Minibinder designs against a Gallibacterium single-stranded DNA-binding protein

Target sequence: MAGINKVIIVGNIGNIDVKIFQNGSIANLSVATSENWVDKETQQKKERTEWHRVIFYGRLAEIVQQYLQRGAKIYVEGKLRTRSYESQGVTHYITEIIGEQLQMLSSKGQTAATTDKQAATNIPTDDCPPFPV

Starting binder: DSFLDKLSGFEDYIMEEAHSVSALKNPAEDLVYYVLYDRISREQYEEAMASLDRLERRAIRKFGDPEGVRRVIAEAKRRLKEEYEARLRQ

This is the structural model for those sequences.
Amino acid sequence: MAGINKVIIVGNIGNIDVKIFQNGSIANLSVATSENWVDKETQQKKERTEWHRVIFYGRLAEIVQQYLQRGAKIYVEGKLRTRSYESQGVTHYITEIIGEQLQMLSSKGQTAATTDKQAATNIPTDDCPPFPV
Amino acid sequence: DSFLDKLSGFEDYIMEEAHSVSALKNPAEDLVYYVLYDRISREQYEEAMASLDRLERRAIRKFGDPEGVRRVIAEAKRRLKEEYEARLRQ
Repeated sequence: MAGINKVIIVGNIGNIDVKIFQNGSIANLSVATSENWVDKETQQKKERTEWHRVIFYGRLAEIVQQYLQRGAKIYVEGKLRTRSYESQGVTHYITEIIGEQLQMLSSKGQTAATTDKQAATNIPTDDCPPFPV
Repeated sequence: DSFLDKLSGFEDYIMEEAHSVSALKNPAEDLVYYVLYDRISREQYEEAMASLDRLERRAIRKFGDPEGVRRVIAEAKRRLKEEYEARLRQ
């Protein structure tokens, strides 16, 4: 079976849901990536935001729990996984990034409180559907 | 704090979260990725396979659908084998 399944994103955390059980955890995140450009016709700045669902297991989930919060900027490498679930008789599909590497990029989290505060309050509302339990 | 303690904790988590056979599918897959996020030994791989066998038995007791449960667990085992073998090639 040949092929490449690789995802690399840099973005800001929206929601974090960490499920903790004895001796382990799983972290579900939403991560926003944005594209910016200038509309050639109007000369106005434009922005498009895409929300990604990222799952971390094991030690990476512990790092999320211990060190990361809404608004933090992160680098993620991983692969895509699409799963299904049923809700009210309807089959739903959701595509997730299984996180394999994580780097924290918010080096100014505490010292940039006004900047992080602005970034956290300016993070678009996470409109990804919730996961079923 | 051993690998077996990790598996036992995850098994309990899965059984708490799954309220039907169909709802068992994704948590069982989560176990596969949870145990393989780091490189593991062959013995640990076999312990993970045994963990899925224990989950199968528990789920059959809880839900009473042996054929459905076996199908779900077989898919998780297939994924565990594929992911483990892929990591050996790295």

All structures and effects on binding described here were computed, and none was measured in an experiment.

Mutant 1. With the starting design as the baseline, N26H and E29M sharply lowered predicted affinity. In binder helix 2, N26 had lain against target R83 and hydrogen-bonded with the backbone at R83 and S84, while E29 formed a salt bridge to R83. The mutant could not be placed reliably, plausibly because histidine fitted that strand poorly or methionine gave up the charge pairing.

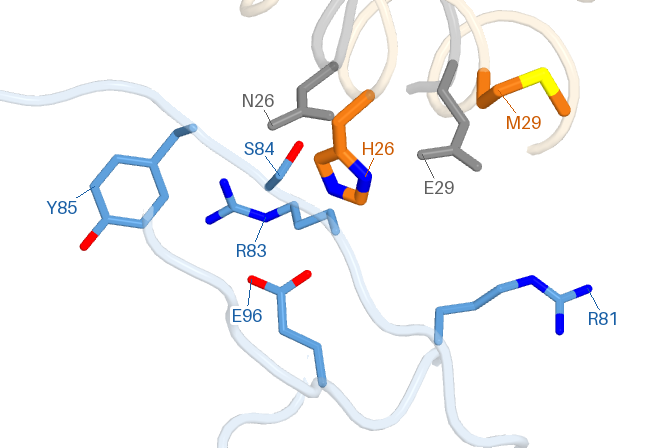
N26H and E29M near target R81, R83 and S84, with old side chains gray, new ones orange and target residues blue. Each close-up shows one of several predicted models, with close polar atoms joined by dashes; some don't hold up in repeat predictions, and the text doesn't count them.

Mutant 2. The Y13G, D30F, Y37E variant was predicted to bind far more weakly than the current lead, still the starting design. Binder Y13, in helix 1, had covered target K19, F21 and I26, and loop residue Y37 had met G58 and R59. Binder D30, in helix 2, had hydrogen-bonded to target Y57 and paired with R81 and R83, which phenylalanine could not reproduce. No dependable complex emerged.

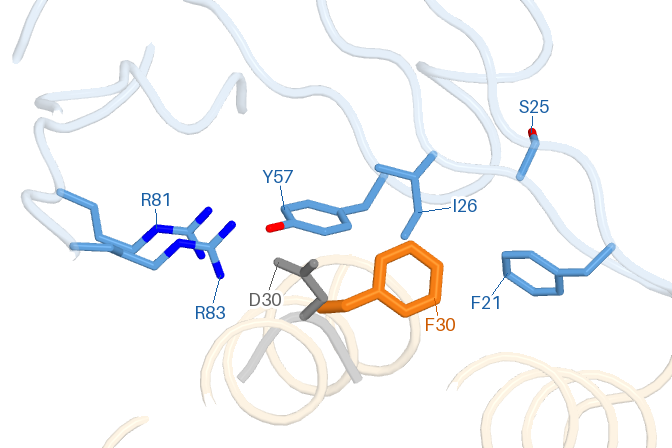
D30F overlaid on the earlier pose, near target Y57, R81 and R83.

Mutant 3. F10P with N26R was flagged as probably much looser than the current lead. Binder F10 had rested on the hydrophobic target residues F21 and I26. Proline may have removed that cover and distorted helix 1, while arginine would have brought a like charge toward target R83. The binding geometry was left uncertain.

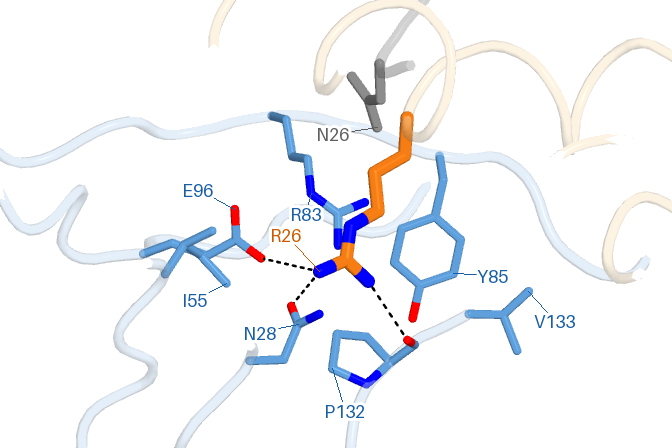
N26R near target R83, Y85 and E96.

Mutant 4. The computed binding call for E17A with E83I was a large loss. Binder E17, in helix 1, had only grazed target K19 and V133, whereas binder E83, in helix 4, had a salt bridge to target K79. Losing that bridge seemed the likelier cause, although the replacements were not separated and no trustworthy pose was found.

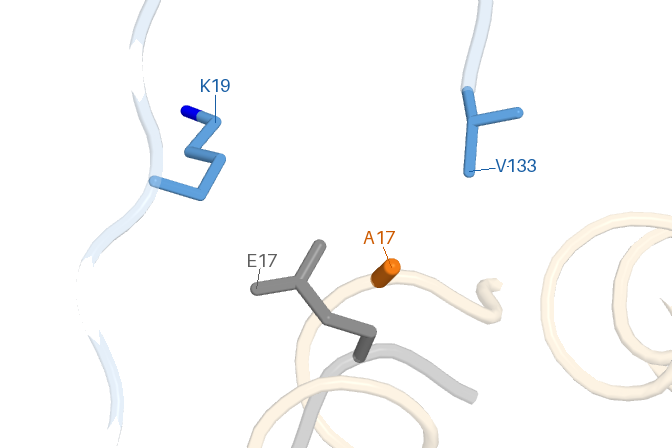
E17A near target K19 and V133.

Mutant 5. E17V, E29Y and Y33L amounted to a major downgrade in predicted binding, with no settled pose. Binder Y33, in helix 2, had spanned target Y57, R81 and I98, a surface suited to a broad ring that leucine probably could not fill. The other replacements removed binder acids near target K19 and R83.

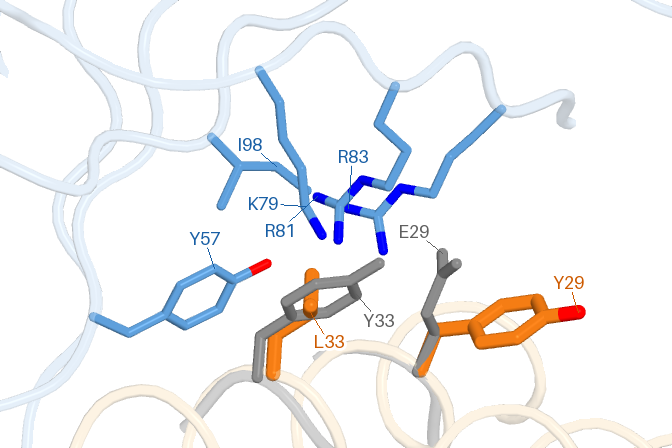
Y33L and E29Y overlaid on the earlier pose, near target Y57, R81, R83 and I98.

Mutant 6. Against the current lead, Y13A, D30Q and Y33V greatly lowered predicted affinity. Small side chains replaced the binder rings that had covered target F21 and Y57. Glutamine could still hydrogen-bond but lacked the charge with which binder D30 held the target arginines. Any of these losses might explain why the complex could not be modelled with confidence.

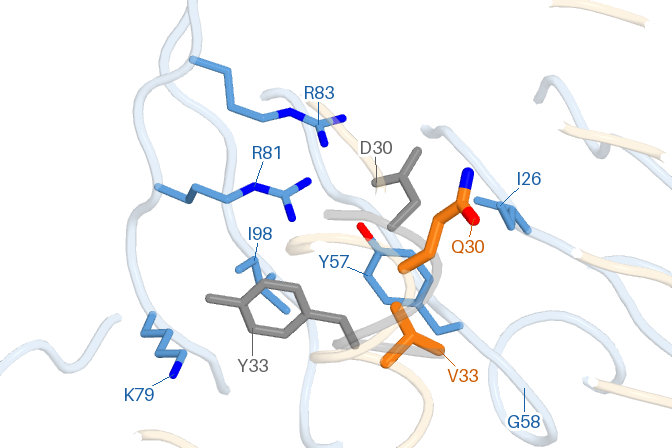
Y33V and D30Q overlaid on the earlier pose, near target Y57, R81 and R83.

Mutant 7. The F10M, E29F, Y37R variant had far weaker predicted binding than the current lead, and its placement was unreliable. Methionine kept binder position 10 hydrophobic but lacked a flat ring for target F21, and phenylalanine could not pair electrostatically with target R83. Binder Y37 had hydrogen-bonded to target R59, which an arginine might instead have repelled.

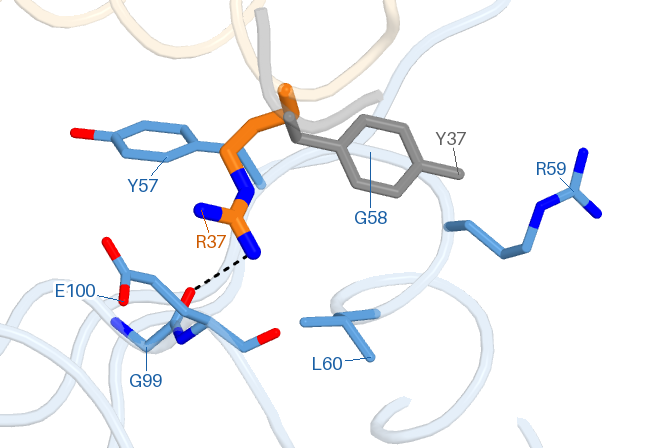
Y37R near target Y57, G58 and R59.

Mutant 8. R79L with R87K was flagged as probably tighter than the current lead. Neither of these binder helix 4 positions held a steady target contact before or after. Elsewhere, binder D30 gained contact with target I26, perhaps through a small shift in seating, but the contacts did not directly explain the gain. Both replacements were carried forward.

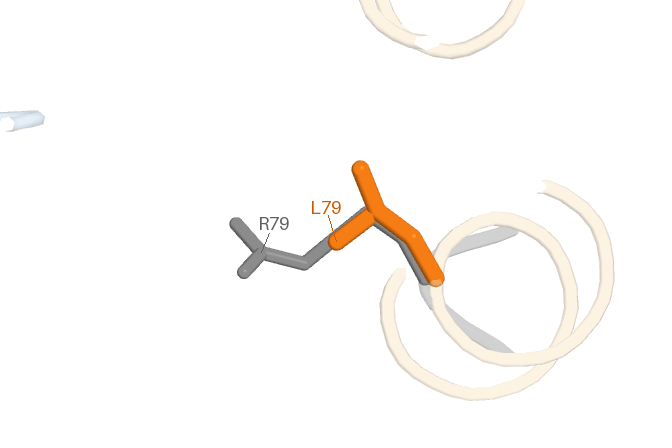
R79L, with no target residue close enough to be drawn.

Mutant 9. The computed call for K25R with N26E was a large loss. Binder K25, in helix 2, had only brushed target S84 in the current lead, and arginine kept its charge. Suspicion therefore fell on N26E: glutamate might seem a match for target R83, but it is longer than asparagine and lacks the amide hydrogen-bond donor. No reliable pose was available to check this.

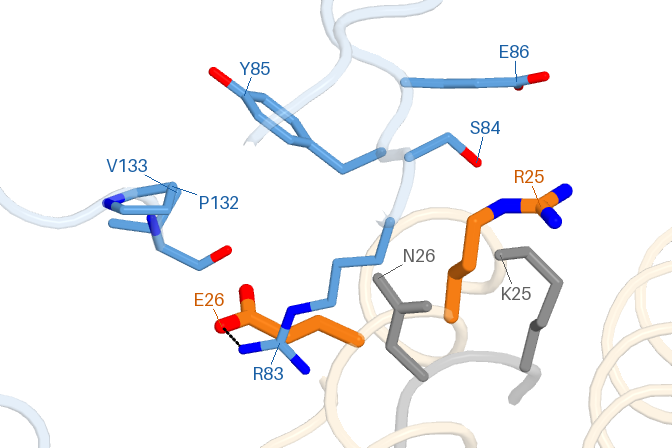
N26E and K25R near target R83, S84 and E86.

Mutant 10. D1S, N26E and Y33D were a severe downgrade in modelled binding, leaving the complex unresolved. Binder D1, at the chain's tip, had no lasting target contact. The new acids probably could not replace the backbone bonding of binder N26 or the ring of Y33 against target Y57 and I98, despite the target arginines nearby.

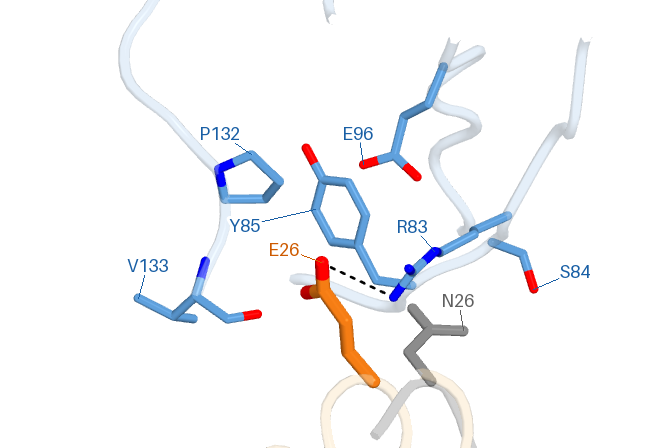
N26E near target R83, S84 and Y85.

Mutant 11. Relative to the current lead, K25N, Y34E and D38H sharply lowered predicted affinity. Binder Y34, in helix 2, had lain over target G24 and G58 and hydrogen-bonded to the N23 backbone, while loop residue D38 paired with target R59. Glycines let a ring approach the backbone closely, a fit that glutamate probably lost, and histidine removed the acid. No convincing pose remained.

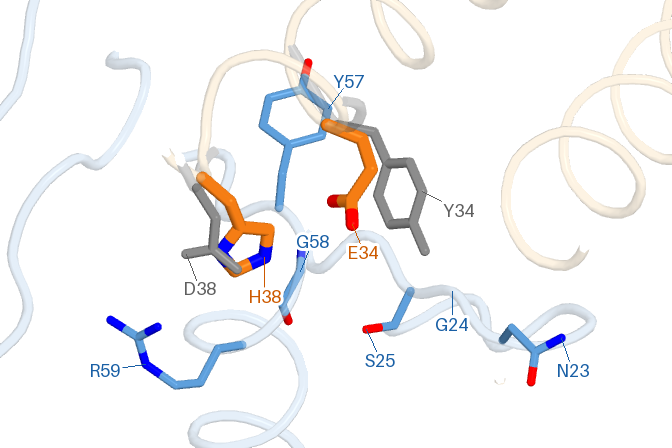
Y34E and D38H overlaid on the earlier pose, near target G24, G58 and R59.

Mutant 12. The Y37S, A86E variant was predicted to bind more strongly than the current lead. Binder Y37 had hydrogen-bonded to target R59 and leaned on R59 and L60; the smaller serine sat against target Y57 instead. Binder position 86, in helix 4, had no steady contact either way. The tyrosine was thus apparently dispensable, though neither replacement could be credited alone. Both were kept.

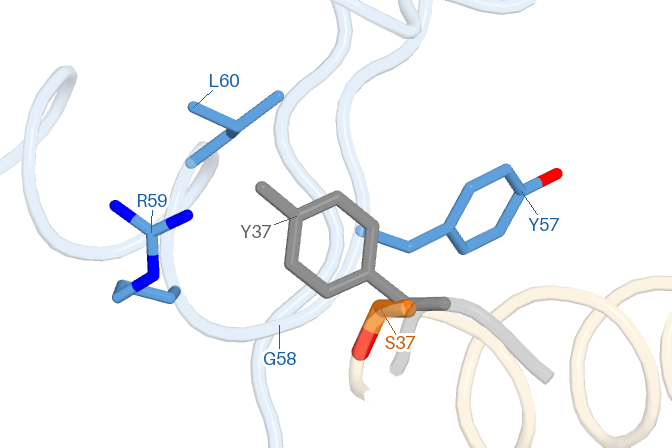
Y37S near target Y57, R59 and L60.

Mutant 13. G9W with E29D was flagged as probably looser than the current lead. Binder G9, in helix 1, had skimmed target F21 and Q22, and tryptophan settled against Q22. The shorter aspartate at binder position 29 lost the salt bridge to target R83 and only grazed R81. This suggested that reach mattered as well as charge, and the current lead stayed.

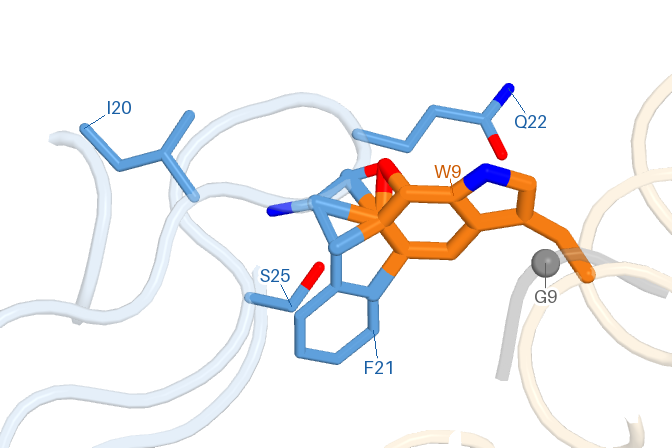
G9W near target F21 and Q22.

Mutant 14. The computed call for D12N, S22D and P27L was a gain. In helix 2, binder S22 had scarcely met target E86, whereas aspartate lay against it and hydrogen-bonded to its backbone, despite their like charges. Binder K25 also gained a hydrogen bond to the target S84 backbone. Binder positions 12 and 27 had no steady contacts before or after. Firmer backbone bonding may have explained the gain, and all three replacements were carried forward.

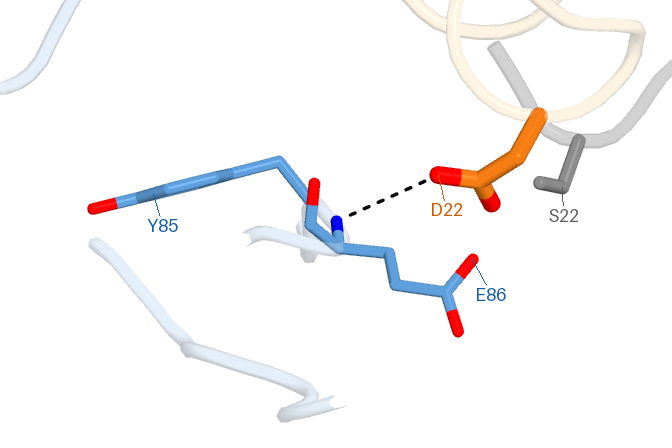
S22D near target Y85 and E86.

Mutant 15. N26R with D30V was a steep downgrade in predicted binding, without a dependable pose. Valine might have preserved binder D30's contact with target I26, but not its hydrogen bond to Y57 or salt bridge to R83. Arginine also displaced the strand-binding N26, so target R83 would have lost an acidic partner and gained a positive neighbour.

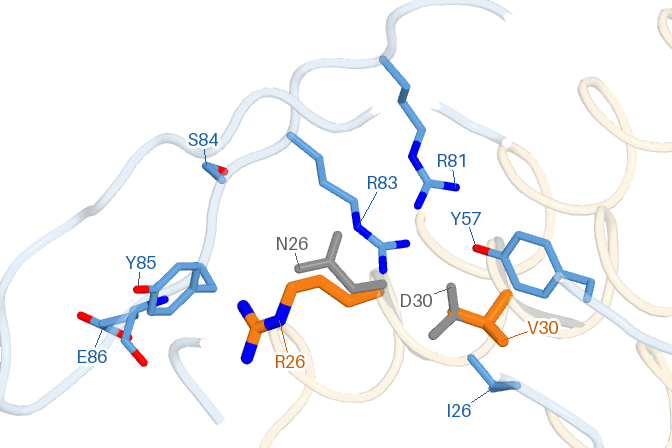
D30V and N26R overlaid on the earlier pose, near target Y57, R83 and S84.

Mutant 16. With the current lead as the baseline, F10V, Y13W and D30V greatly lowered predicted affinity. Binder F10 and Y13 had shared target F21; valine may have been too small for that fit and tryptophan too bulky. The mutant could not be positioned reliably, and the loss of binder D30's polar contacts could equally have been responsible.

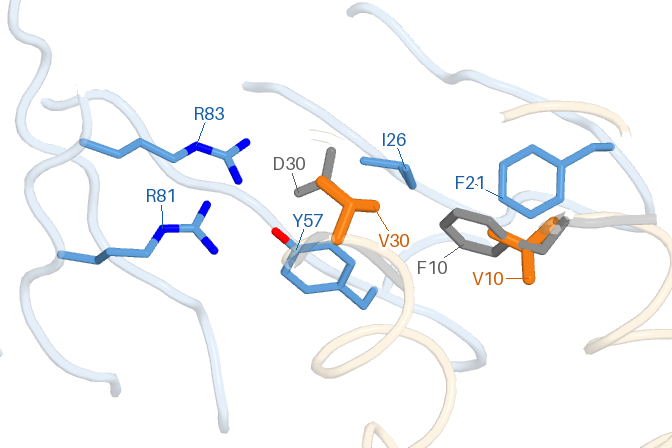
D30V and F10V overlaid on the earlier pose, near target F21, I26 and Y57.

Mutant 17. The D30L, Y33I variant had much weaker predicted binding than the current lead, with its geometry in doubt. Both binder residues had engaged target Y57, one with a carboxylate and the other with a ring. Aliphatic side chains probably offered too little to a patch flanked by arginines.

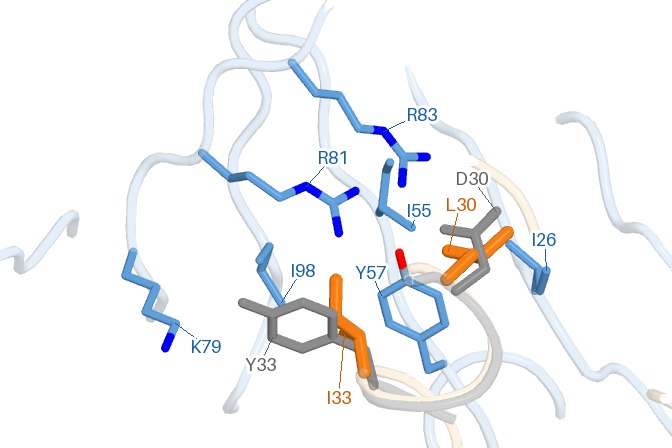
D30L and Y33I overlaid on the earlier pose, near target Y57, R81 and I98.

Mutant 18. N26E, Y33L and E83D were flagged as probably far looser than the current lead, and no credible pose emerged. Aspartate kept binder position 83 acidic but may have fallen short of target K79. Its effect could not be separated from losing binder N26's backbone bonds and Y33's ring contacts.

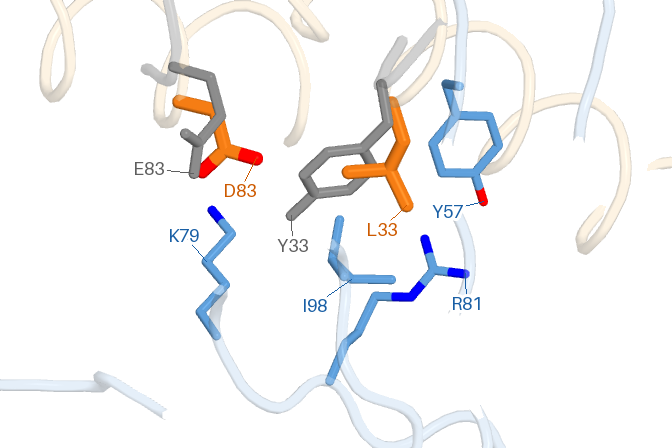
Y33L and E83D near target Y57, K79 and R81.

The best design was mutant 14, which combined D12N, S22D, P27L, Y37S, R79L, A86E and R87K. It had a confidently modelled interface and was predicted to bind far better than the start.

Final binder: DSFLDKLSGFENYIMEEAHSVDALKNLAEDLVYYVLSDRISREQYEEAMASLDRLERRAIRKFGDPEGVRRVIAEAKRLLKEEYEEKLRQ

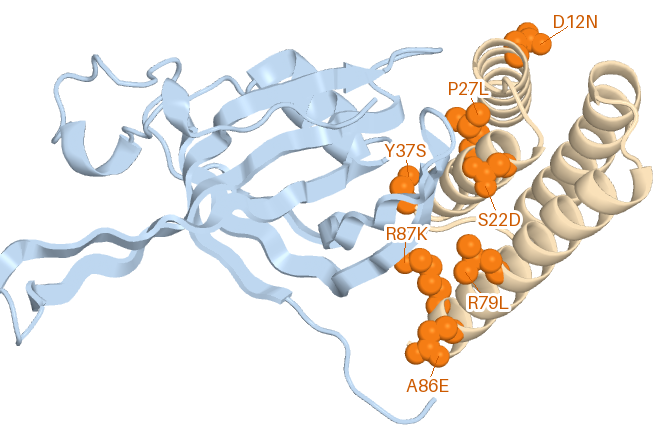
The final complex, with the target pale blue, the binder pale orange and side chains that differ from the start as orange spheres.

The predictions favored an interface centred on binder helix 2. It carried a compact amide, N26, for the target backbone at R83 and S84, a long acid, E29, for target R83, and a short acid, D30, for target Y57 and R83. Binder Y33 supplied a ring across target Y57, R81 and I98, and Y34 another over G58. Around this core, the models favored aromatic binder residues F10 and Y13 at target F21, and binder E83 opposite target K79.

Predicted gains came with changes at the edges or away from the interface. These included a small serine at binder position 37 and an aspartate at 22 which, along with K25, hydrogen-bonded to the target backbone. The predictions argued against shrinking the core rings, neutralizing or shortening the interface acids, and replacing N26, even with an acid. Every mutant combined replacements, so these preferences remain inferences about individual positions.